Biochemist: What surface does this antibody Fv cover on its target, the bacterial cytochrome c biogenesis protein CcdA?

The target sequence is: MKDAIIVFVTTASKKEAQNIAKILLQEKLAACAQILPQMESFYMWQGKIQRDKEFLMLIKSRKKLFLKLEKTIQKHHAYETPQIVALPFAKASDSYLKWMTSCLASK

The starting Fv is: VH: QVQLVQSGAEVKKPGASVKVSCKASGYTSTDFSIHWVRQAPGQGLEWMGTIKFRVGITNYAQKFQGRVSMTRDTSTSTVYMELSSLRYEDTAVYYCARRRRTRRGAFGSGGGFYFAYWGQGTLVTVSS VL: QSVLTQPASVSGSPGQSITISCTGTSSDIVDFDFLSWYQQHPGKAPKLMIYEVSKRASGVSSRFSGSKSGNTASLTISGLQAEDEADYYCFSYIEGNTSVFGGGTKLTVL

Predicted starting complex, target first:
């Protein structure tokens, strides 16, 4: 596998993240989906600082599956424009990449 | 400033289809969702489904799967709800509704899962 | 199947406090952190009163408050007034980007 990616997805609730994780695994669009503890998100909106509590997902997948993975996440995500950002693996152990290949859809 | 204006009342026969429009105005962004909620006479509110305006992705309540279709026209900022195979019990006021603002991952707005803006409602009467 | 259960009616006299309950049938389906409350007067569209359990919508009187405990959310109206007579609905996001309303509660001001 030469196109492994980690995908960051933010959700408003843990239940939403858990549902998305299950669906991605069932459809073989993710080898793993990790849900981090609740975080605080700070940002500007209409000149005012906003503070939200959110959850971050770390999703292990591959580049050729990204469009389908994104579409599936959007289908089950309440945000109109959810954060779905992929970073390529710089390096990974061979055994880890072999495991990822066995978990992911071939197409 | 945000306004949702719906099409006028309709009278339909059983078995027909109805298509209700909801025009959104007062927005600075196309990143919003429109939800459809109906209310039969003397009855409560019933959520029907939602469409994400920019991408066209829909989610429907199970009760309406196969009978409802939600679409949008980006050029006119208009959303459509079509209900087919109409029955007498589909007689209701149909509302479109919208959240206060867009939520984007890693940052969003408070209240993003709630309907701050409502259309005026469209009465659909199914009668022979 | 009603996922959110409300009493059919509640009543109170002017100046009293009343509480309307909204109980979920399963915590695995309903996300009570995103529960909202709507007021509807006859012939009018619903109006958002409370969102995210306890936050008041813009322009809503401080007489309205929301809370939750376990699988039950509550809308409390203090200093009850004649114009508070309306139907009240709870609403929640559920899994799969779908949503549900409670059955509604008619509030009568005596």
């Amino acid at each position: 596998m030469k196109d492994a990616i980690i995908v960051f997805v933010t959700t408003a609730s843990k239940k939403e993240a858990q549902n998305i994780a299950k669906i991605l695994l069932q459809e073989k669009l993710a080898a793993c989906a990790q849900i981090l503890p609740q975080m605080e998100s700070f940002y500007m909106w209409q000149g005012k600082i906003q503070r939200d509590k959110e959850f971050l997902m770390l999703i292990k997948s591959r580049k050729k599956l990204f469009l389908k993975l994104e579409k599936t996440i959007q289908k089950h995500h309440a945000y109109e424009t959810p954060q779905i950002v992929a970073l390529p693996f710089a390096k990974a152990s061979d055994s880890y990449l072999k495991w990822m290949t066995s978990c992911l859809a071939s197409k | 400033q945000v306004q949702l204006v719906q099409s006028g009342a309709e009278v339909k026969k059983p078995g027909a289809s109805v298509k209700v429009s909801c025009k959104a105005s007062g927005y600075t962004s196309t990143d919003f969702s429109i939800h459809w909620v109906r209310q039969a006479p003397g009855q409560g509110l019933e959520w029907m489904g939602t469409i994400k305006f920019r991408v066209g992705i829909t989610n429907y309540a199970q009760k309406f799967q196969g009978r409802v279709s939600m679409t949008r026209d980006t050029s006119t900022s208009t959303v459509y709800m079509e209900l087919s195979s109409l029955r007498y019990e589909d007689t209701a006021v149909y509302y479109c509704a919208r959240r206060r603002r867009t939520r984007r991952g890693a940052f969003g707005s408070g209240g993003g899962f709630y309907f701050a803006y409502w259309g005026q409602g469209t009465l659909v009467t199914v009668s022979s | 199947q009603s996922v959110l259960t409300q009493p059919a009616s509640v009543s109170g006299s002017p100046g009293q406090s009343i509480t309307i309950s909204c109980t979920g049938t399963s915590s695995d389906i309903v996300d009570f952190d995103f529960l909202s409350w709507y007021q509807q007067h006859p012939g009018k569209a619903p109006k958002l009163m409370i969102y995210e359990v306890s936050k008041r919508a813009s322009g809503v009187s401080s007489r309205f408050s929301g809370s939750k405990s376990g699988n039950t959310a509550s809308l409390t109206i203090s200093g009850l007034q004649a114009e508070d007579e309306a139907d009240y609905y709870c609403f929640s996001y559920i899994e799969g980007n779908t949503s549900v309303f409670g059955g509604g509660t008619k509030l009568t001001v005596l």

Structural biologist: It covers parts of two helices, the loop from His77 to Gln83, and neighboring strands bearing Trp45 and Asp52. The heavy chain, HC, surrounds the target's Glu80 with HC Ser33, HC Lys52 and HC Arg99, while the light chain, LC, meets the helix carrying Lys15, Glu16 and Asn19. Every structure and outcome here is computed, not measured. Residues without a chain label belong to the target, and numbering runs sequentially along each chain.

Biochemist: With the starting Fv as the reference, meaning the best design so far, what does HC Tyr114Asp do?

Structural biologist: Predicted binding is essentially unchanged. Neither side chain at this CDR-H3 position makes lasting contact with the target. Elsewhere, HC Arg54 loses its hydrogen bond to Thr81 at little apparent cost. Only improvements are carried forward, so the reference stays.

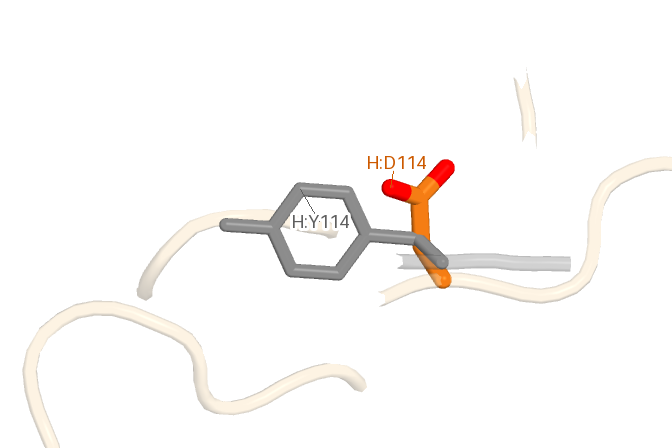
HC Tyr114Asp, with the old side chain gray and the new one orange; target residues, blue in these close-ups, are too distant to appear here. The close-ups each come from a single predicted structure, whose polar contacts are dashed; some don't hold up in repeat predictions, and the text doesn't count them.

Biochemist: What about HC Arg101Phe, in the same loop?

Structural biologist: The calculation has no real preference. Arginine and phenylalanine both rest against Trp45, suggesting that this contact needs no positive charge. A new backbone hydrogen bond between HC Phe107 and Gln83 brings no clear benefit.

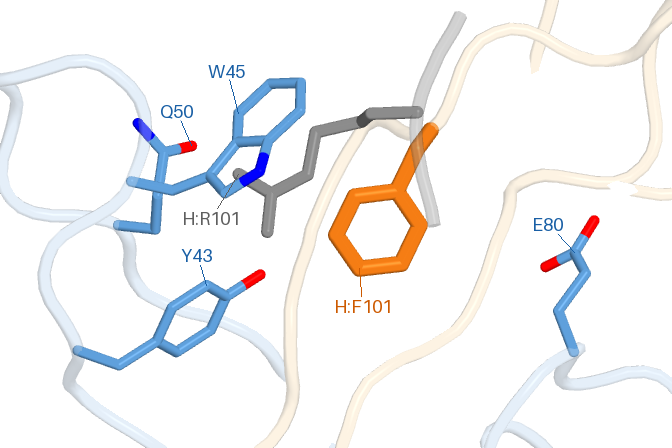
HC Arg101Phe beside the target's Tyr43, Trp45 and Gln50.

Biochemist: And HC Arg101Tyr + HC Phe107Leu + LC Phe34Ser + LC Tyr93Glu?

Structural biologist: This mutant is expected to reduce affinity. HC Tyr101 still meets Trp45, and HC Leu107 settles against Ser41 and Tyr43 where phenylalanine only grazed the surface. However, LC Ser34 in CDR-L1 gives up the ring's packing against Ala12 and Ser13. In CDR-L3, LC Glu93 replaces packing against Glu16 with a nearby like charge. Lost packing and repulsion are plausible causes, though neither is isolated.

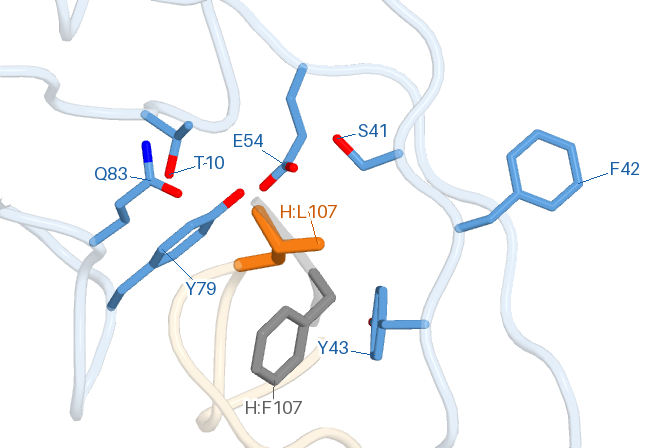
HC Phe107Leu near the target's Ser41, Tyr43 and Glu54.

Biochemist: How does HC Phe113Leu fare?

Structural biologist: Expected affinity stays about the same. This CDR-H3 phenylalanine lies against Ala12 and Ala78, whereas leucine only brushes Ala78. The contacts do not explain why that loss is tolerated.

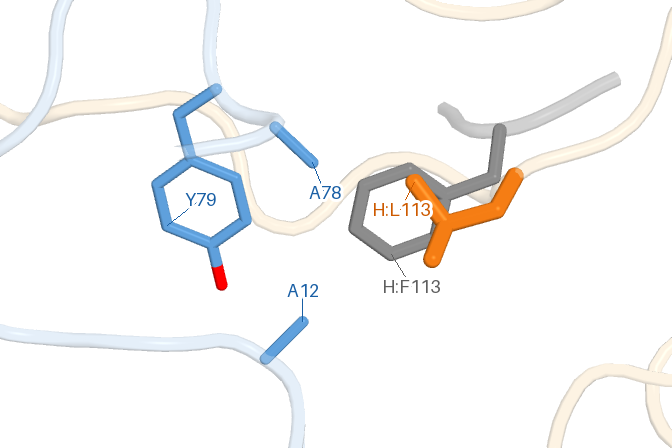
HC Phe113Leu with the target's Ala12, Ala78 and Tyr79.

Biochemist: What happens with HC Ser33Tyr + HC Arg101Trp + HC Gly108Val + LC Glu95His?

Structural biologist: The modelled interface deteriorates sharply. The Fv cannot be placed reliably, so its new contacts are unknown. In the reference, HC Arg101 meets Trp45, LC Glu95 meets Asn19, and HC Gly108 has no stable partner. HC Ser33, in CDR-H1, hydrogen-bonds to Glu80 at close quarters. Tyrosine might not fit there, but any of these changes could contribute.

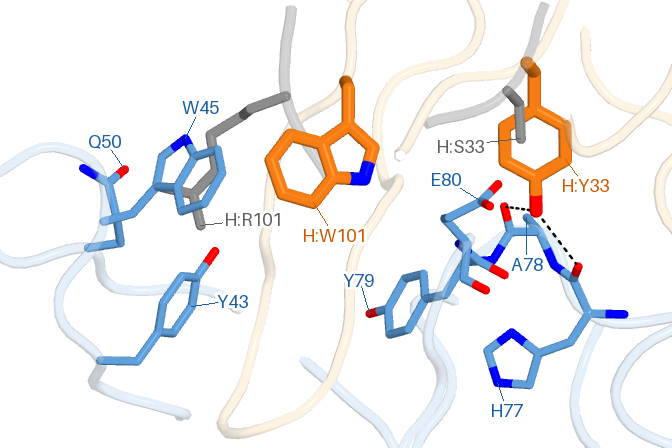
HC Ser33Tyr + HC Arg101Trp with the target's Trp45, Tyr79 and Glu80.

Biochemist: What of LC Tyr93Asn + LC Gly96Ser, both in CDR-L3?

Structural biologist: Predicted binding is improved, and this mutant becomes the reference. Where glycine only skimmed the target, LC Ser96 hydrogen-bonds to Asn19 and His76 and nestles against that histidine. LC Asn93 loses the tyrosine's contact with Glu16. The small hydroxyl side chain bridging the helices is the likelier source of the gain, although the changes come together.

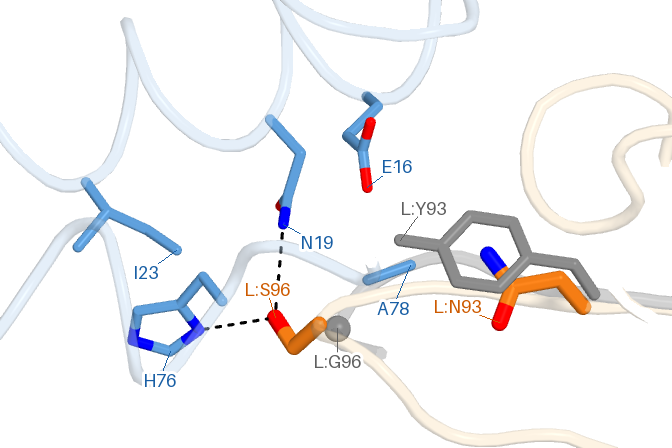
LC Tyr93Asn + LC Gly96Ser near the target's Glu16, Asn19 and His76.

Biochemist: And from there, LC Asn93Leu?

Structural biologist: That is expected to enhance affinity, and it joins the reference. Asparagine had no steady partner, while leucine reaches Ala78, and HC Phe113 now also lies against Tyr79. A nonpolar side chain suits alanine's methyl group, and the packing apparently outweighs the loss of CDR-L1 hydrogen bonds to Ser13 and Lys15.

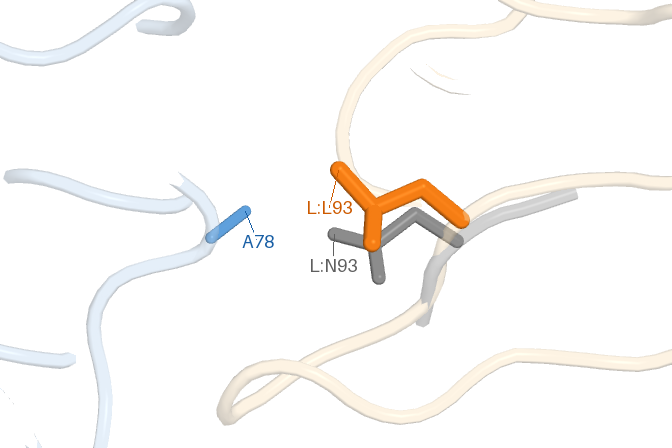
LC Asn93Leu beside the target's Ala78.

Biochemist: Back in CDR-H3, what does HC Arg103Pro + HC Arg104Trp do?

Structural biologist: The pair is disfavored by the calculation. HC Pro103 keeps contact with Tyr43 and adds Trp45, but forfeits the arginine's salt bridge to Glu54. HC Trp104 sits against Thr81, whereas arginine lay on Trp45. Removing both positive charges near an acidic strand may be the cost.

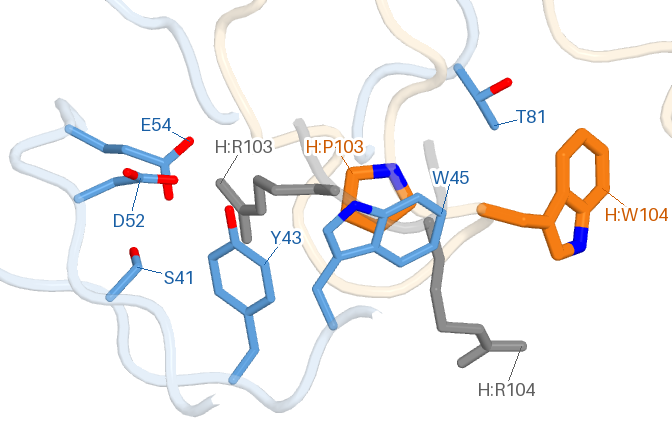
HC Arg103Pro + HC Arg104Trp with the target's Tyr43, Trp45, Glu54 and Thr81.

Biochemist: How about HC Asp31Leu + HC Ile57Arg + HC Arg104Met + LC Glu95Asp?

Structural biologist: Predicted binding is greatly reduced, with no trustworthy arrangement of the complex. Leucine cannot reproduce the hydrogen bond from HC Asp31, in CDR-H1, to Thr81. HC Ile57, in CDR-H2, lies along Gln74 and Lys75, where arginine might be repelled. The other changes replace residues that rest on Trp45 and graze Asn19, so the cause remains uncertain.

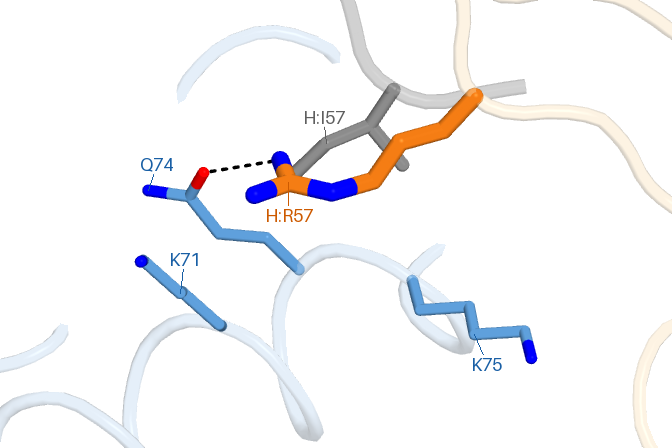
HC Ile57Arg near the target's Lys71, Gln74 and Lys75.

Biochemist: And HC Thr102Pro + HC Arg104His?

Structural biologist: This combination is predicted to impair binding. HC Pro102 contacts Trp45 more fully than threonine did, but HC His104 leaves Trp45 and scarcely reaches Thr81. Between them, HC Arg103 moves from Tyr43 to Tyr79. Either a reshaped CDR-H3 or the missing arginine could be responsible.

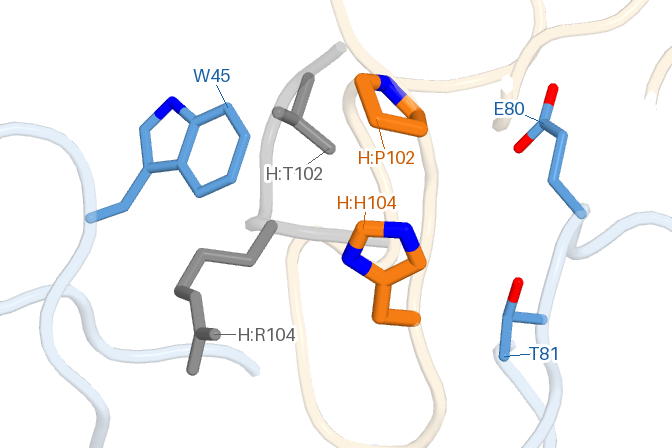
HC Thr102Pro + HC Arg104His near the target's Trp45, Glu80 and Thr81, with the old binder overlaid on the new pose.

Biochemist: What comes of HC Thr102Arg + HC Arg103Pro + HC Gly108Thr + LC Glu95Leu?

Structural biologist: The modelled interface improves, and all four changes enter the reference. HC Arg102 turns a marginal contact into a hydrogen bond to Tyr43 and a salt bridge with Asp52. HC Pro103 loses the Glu54 salt bridge, but its backbone hydrogen-bonds to Tyr43 and its ring meets Trp45, which HC Arg101 releases. HC Thr108 fits against Pro82 and Gln83, and LC Leu95 against Lys15 and Asn19, where their predecessors hardly reached the target.

No single change can take the credit. Since the same proline was disfavored alongside HC Arg104Trp, its value may depend on having arginines beside it.

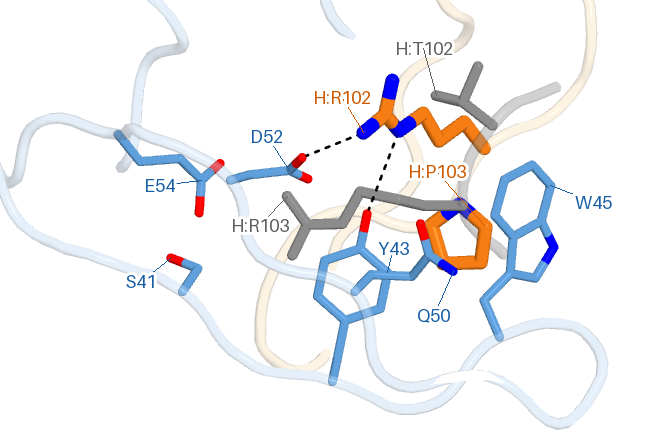
HC Thr102Arg + HC Arg103Pro with the target's Tyr43, Trp45, Asp52 and Glu54.

Biochemist: What about HC Val55Trp + LC Ser27Tyr, in CDR-H2 and CDR-L1?

Structural biologist: They leave predicted binding much as it was, so neither is kept. Tryptophan covers Glu70 and Gln74, where valine just brushed Gln74. Tyrosine retains the backbone hydrogen bond to Lys15 and adds packing. Covering such flexible polar side chains may simply yield little.

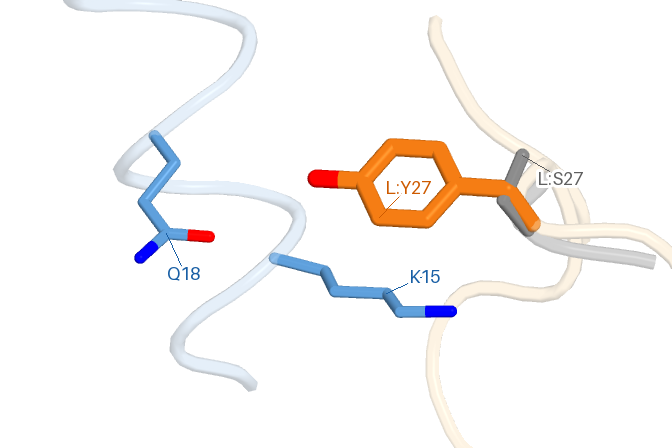
LC Ser27Tyr beside the target's Lys15 and Gln18.

Biochemist: How does the charge reversal HC Asp31Arg fare?

Structural biologist: It is about neutral in the calculation. A hydrogen bond to Thr81 gives way to packing against the same residue, and HC Ser33 loses its hydrogen bond to Glu80. This position seems to accept either charge.

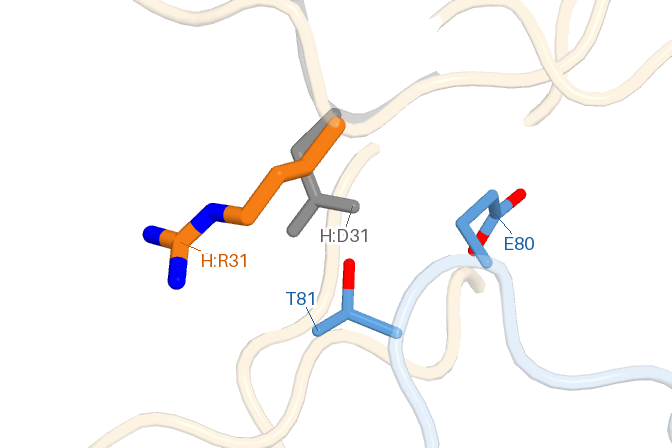
HC Asp31Arg near the target's Glu80 and Thr81.

Biochemist: And HC Ser33Arg + HC Asn59Leu + HC Ala106Val + HC Ser109Lys?

Structural biologist: This mutant is expected to reduce affinity severely, and no dependable pose emerges. In the reference, HC Ser33 hydrogen-bonds to Glu80, and HC Asn59 in CDR-H2 to the Lys75 backbone. In CDR-H3, HC Ser109 pairs backbone to backbone with Glu80 and Thr81, while HC Ala106 grazes Gln83. Arginine might crowd Glu80 despite its complementary charge, and leucine cannot supply asparagine's hydrogen bond, but both explanations are inferences.

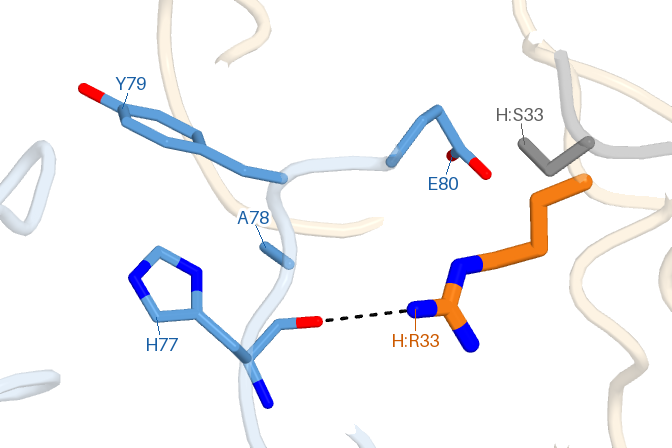
HC Ser33Arg with the target's His77, Ala78, Tyr79 and Glu80.

Biochemist: What does HC Thr108Trp do?

Structural biologist: Modelled affinity hardly moves. Tryptophan finds no lasting partner, so the packing against Pro82 and Gln83 disappears, as do backbone hydrogen bonds from HC Ser109 and HC Gly111 to Glu80. Why this costs so little is unclear from the contacts. Threonine stays.

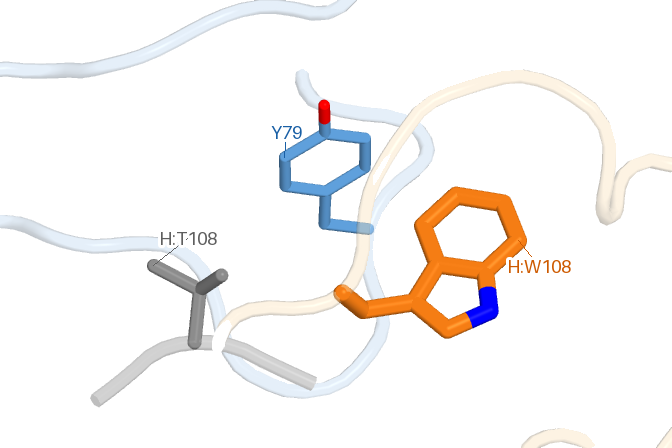
HC Thr108Trp near the target's Tyr79, with the old binder overlaid on the new pose.

Biochemist: What about HC Arg99Lys + HC Arg100Ser + HC Arg104Leu + LC Leu95Trp?

Structural biologist: It is strongly disfavored by the calculation. HC Lys99 preserves the salt bridge to Glu80 and the hydrogen bond to the Ala78 backbone, and HC position 100 has no steady contact either way. However, HC Arg104 in this reference pairs with Asp52 and lies against Tyr79, and leucine does neither. LC Trp95 loses Lys15 and only skims Asn19, while LC Asp33 loses its salt bridge to Lys53. The lost charge pairs and packing probably contribute, though indirect effects on loop shape remain possible.

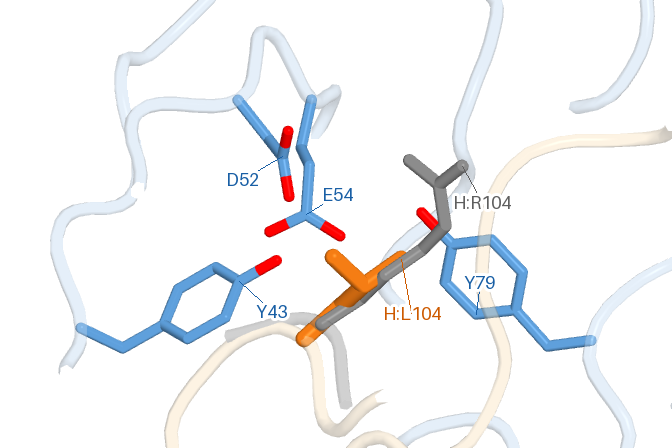
HC Arg104Leu with the target's Tyr43, Asp52, Glu54 and Tyr79.

Biochemist: And HC Arg54Gln, in CDR-H2?

Structural biologist: Predicted binding is effectively unchanged, and the reference stands. Glutamine only brushes Thr81, to which arginine hydrogen-bonded, and HC Arg102 loses its hydrogen bond to Tyr43. Neither bond appears essential.

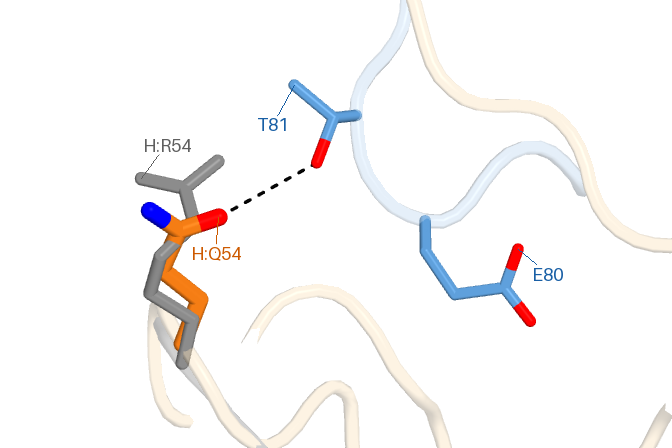
HC Arg54Gln beside the target's Glu80 and Thr81.

Biochemist: Which design is best overall?

Structural biologist: The one carrying HC Thr102Arg + HC Arg103Pro + HC Gly108Thr + LC Tyr93Leu + LC Glu95Leu + LC Gly96Ser. Its predicted binding is greatly improved over the start, and its interface is modelled with confidence.

Its sequence is: VH: QVQLVQSGAEVKKPGASVKVSCKASGYTSTDFSIHWVRQAPGQGLEWMGTIKFRVGITNYAQKFQGRVSMTRDTSTSTVYMELSSLRYEDTAVYYCARRRRRPRGAFTSGGGFYFAYWGQGTLVTVSS VL: QSVLTQPASVSGSPGQSITISCTGTSSDIVDFDFLSWYQQHPGKAPKLMIYEVSKRASGVSSRFSGSKSGNTASLTISGLQAEDEADYYCFSLILSNTSVFGGGTKLTVL

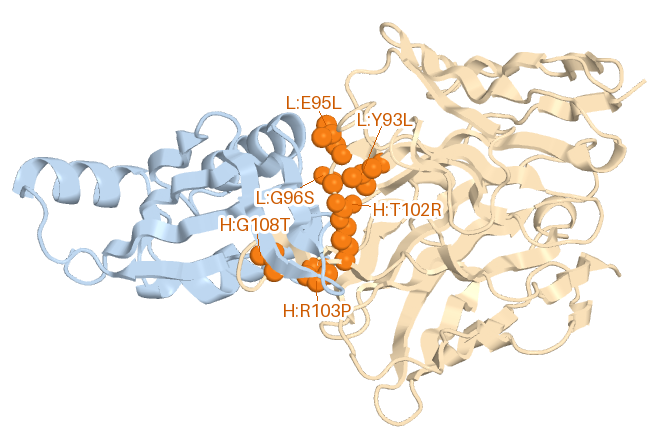
The whole final complex, with the target pale blue, the binder pale orange and the side chains that differ from the start as orange spheres.

Biochemist: So what does this target want from a binder?

Structural biologist: The predictions favor a polar grip around Glu80, with a small HC Ser33, positive HC Lys52 and HC Arg99, and hydrogen bonds to the target backbone from Gln74 to Tyr79. In CDR-L3 they favor nonpolar LC Leu93 against Ala78, the only gain traced to a single change. Gains from combined changes support LC Ser96 between Asn19 and His76, LC Leu95 against Lys15 and Asn19, and HC Pro103 on Trp45, flanked by HC Arg102 and HC Arg104 pairing with Asp52.

They argue against bulky residues at HC position 33, an acid facing Glu16, and replacing HC Arg104, although each appears only alongside other changes. The substitutions at HC positions 31, 54, 101, 108, 113 and 114 make little predicted difference when tried singly, as does extra aromatic bulk at HC position 55 and LC position 27. Overall, the calculation favors aliphatic and small polar side chains in CDR-L3, positive charge toward the acidic strand, and an uncrowded Glu80.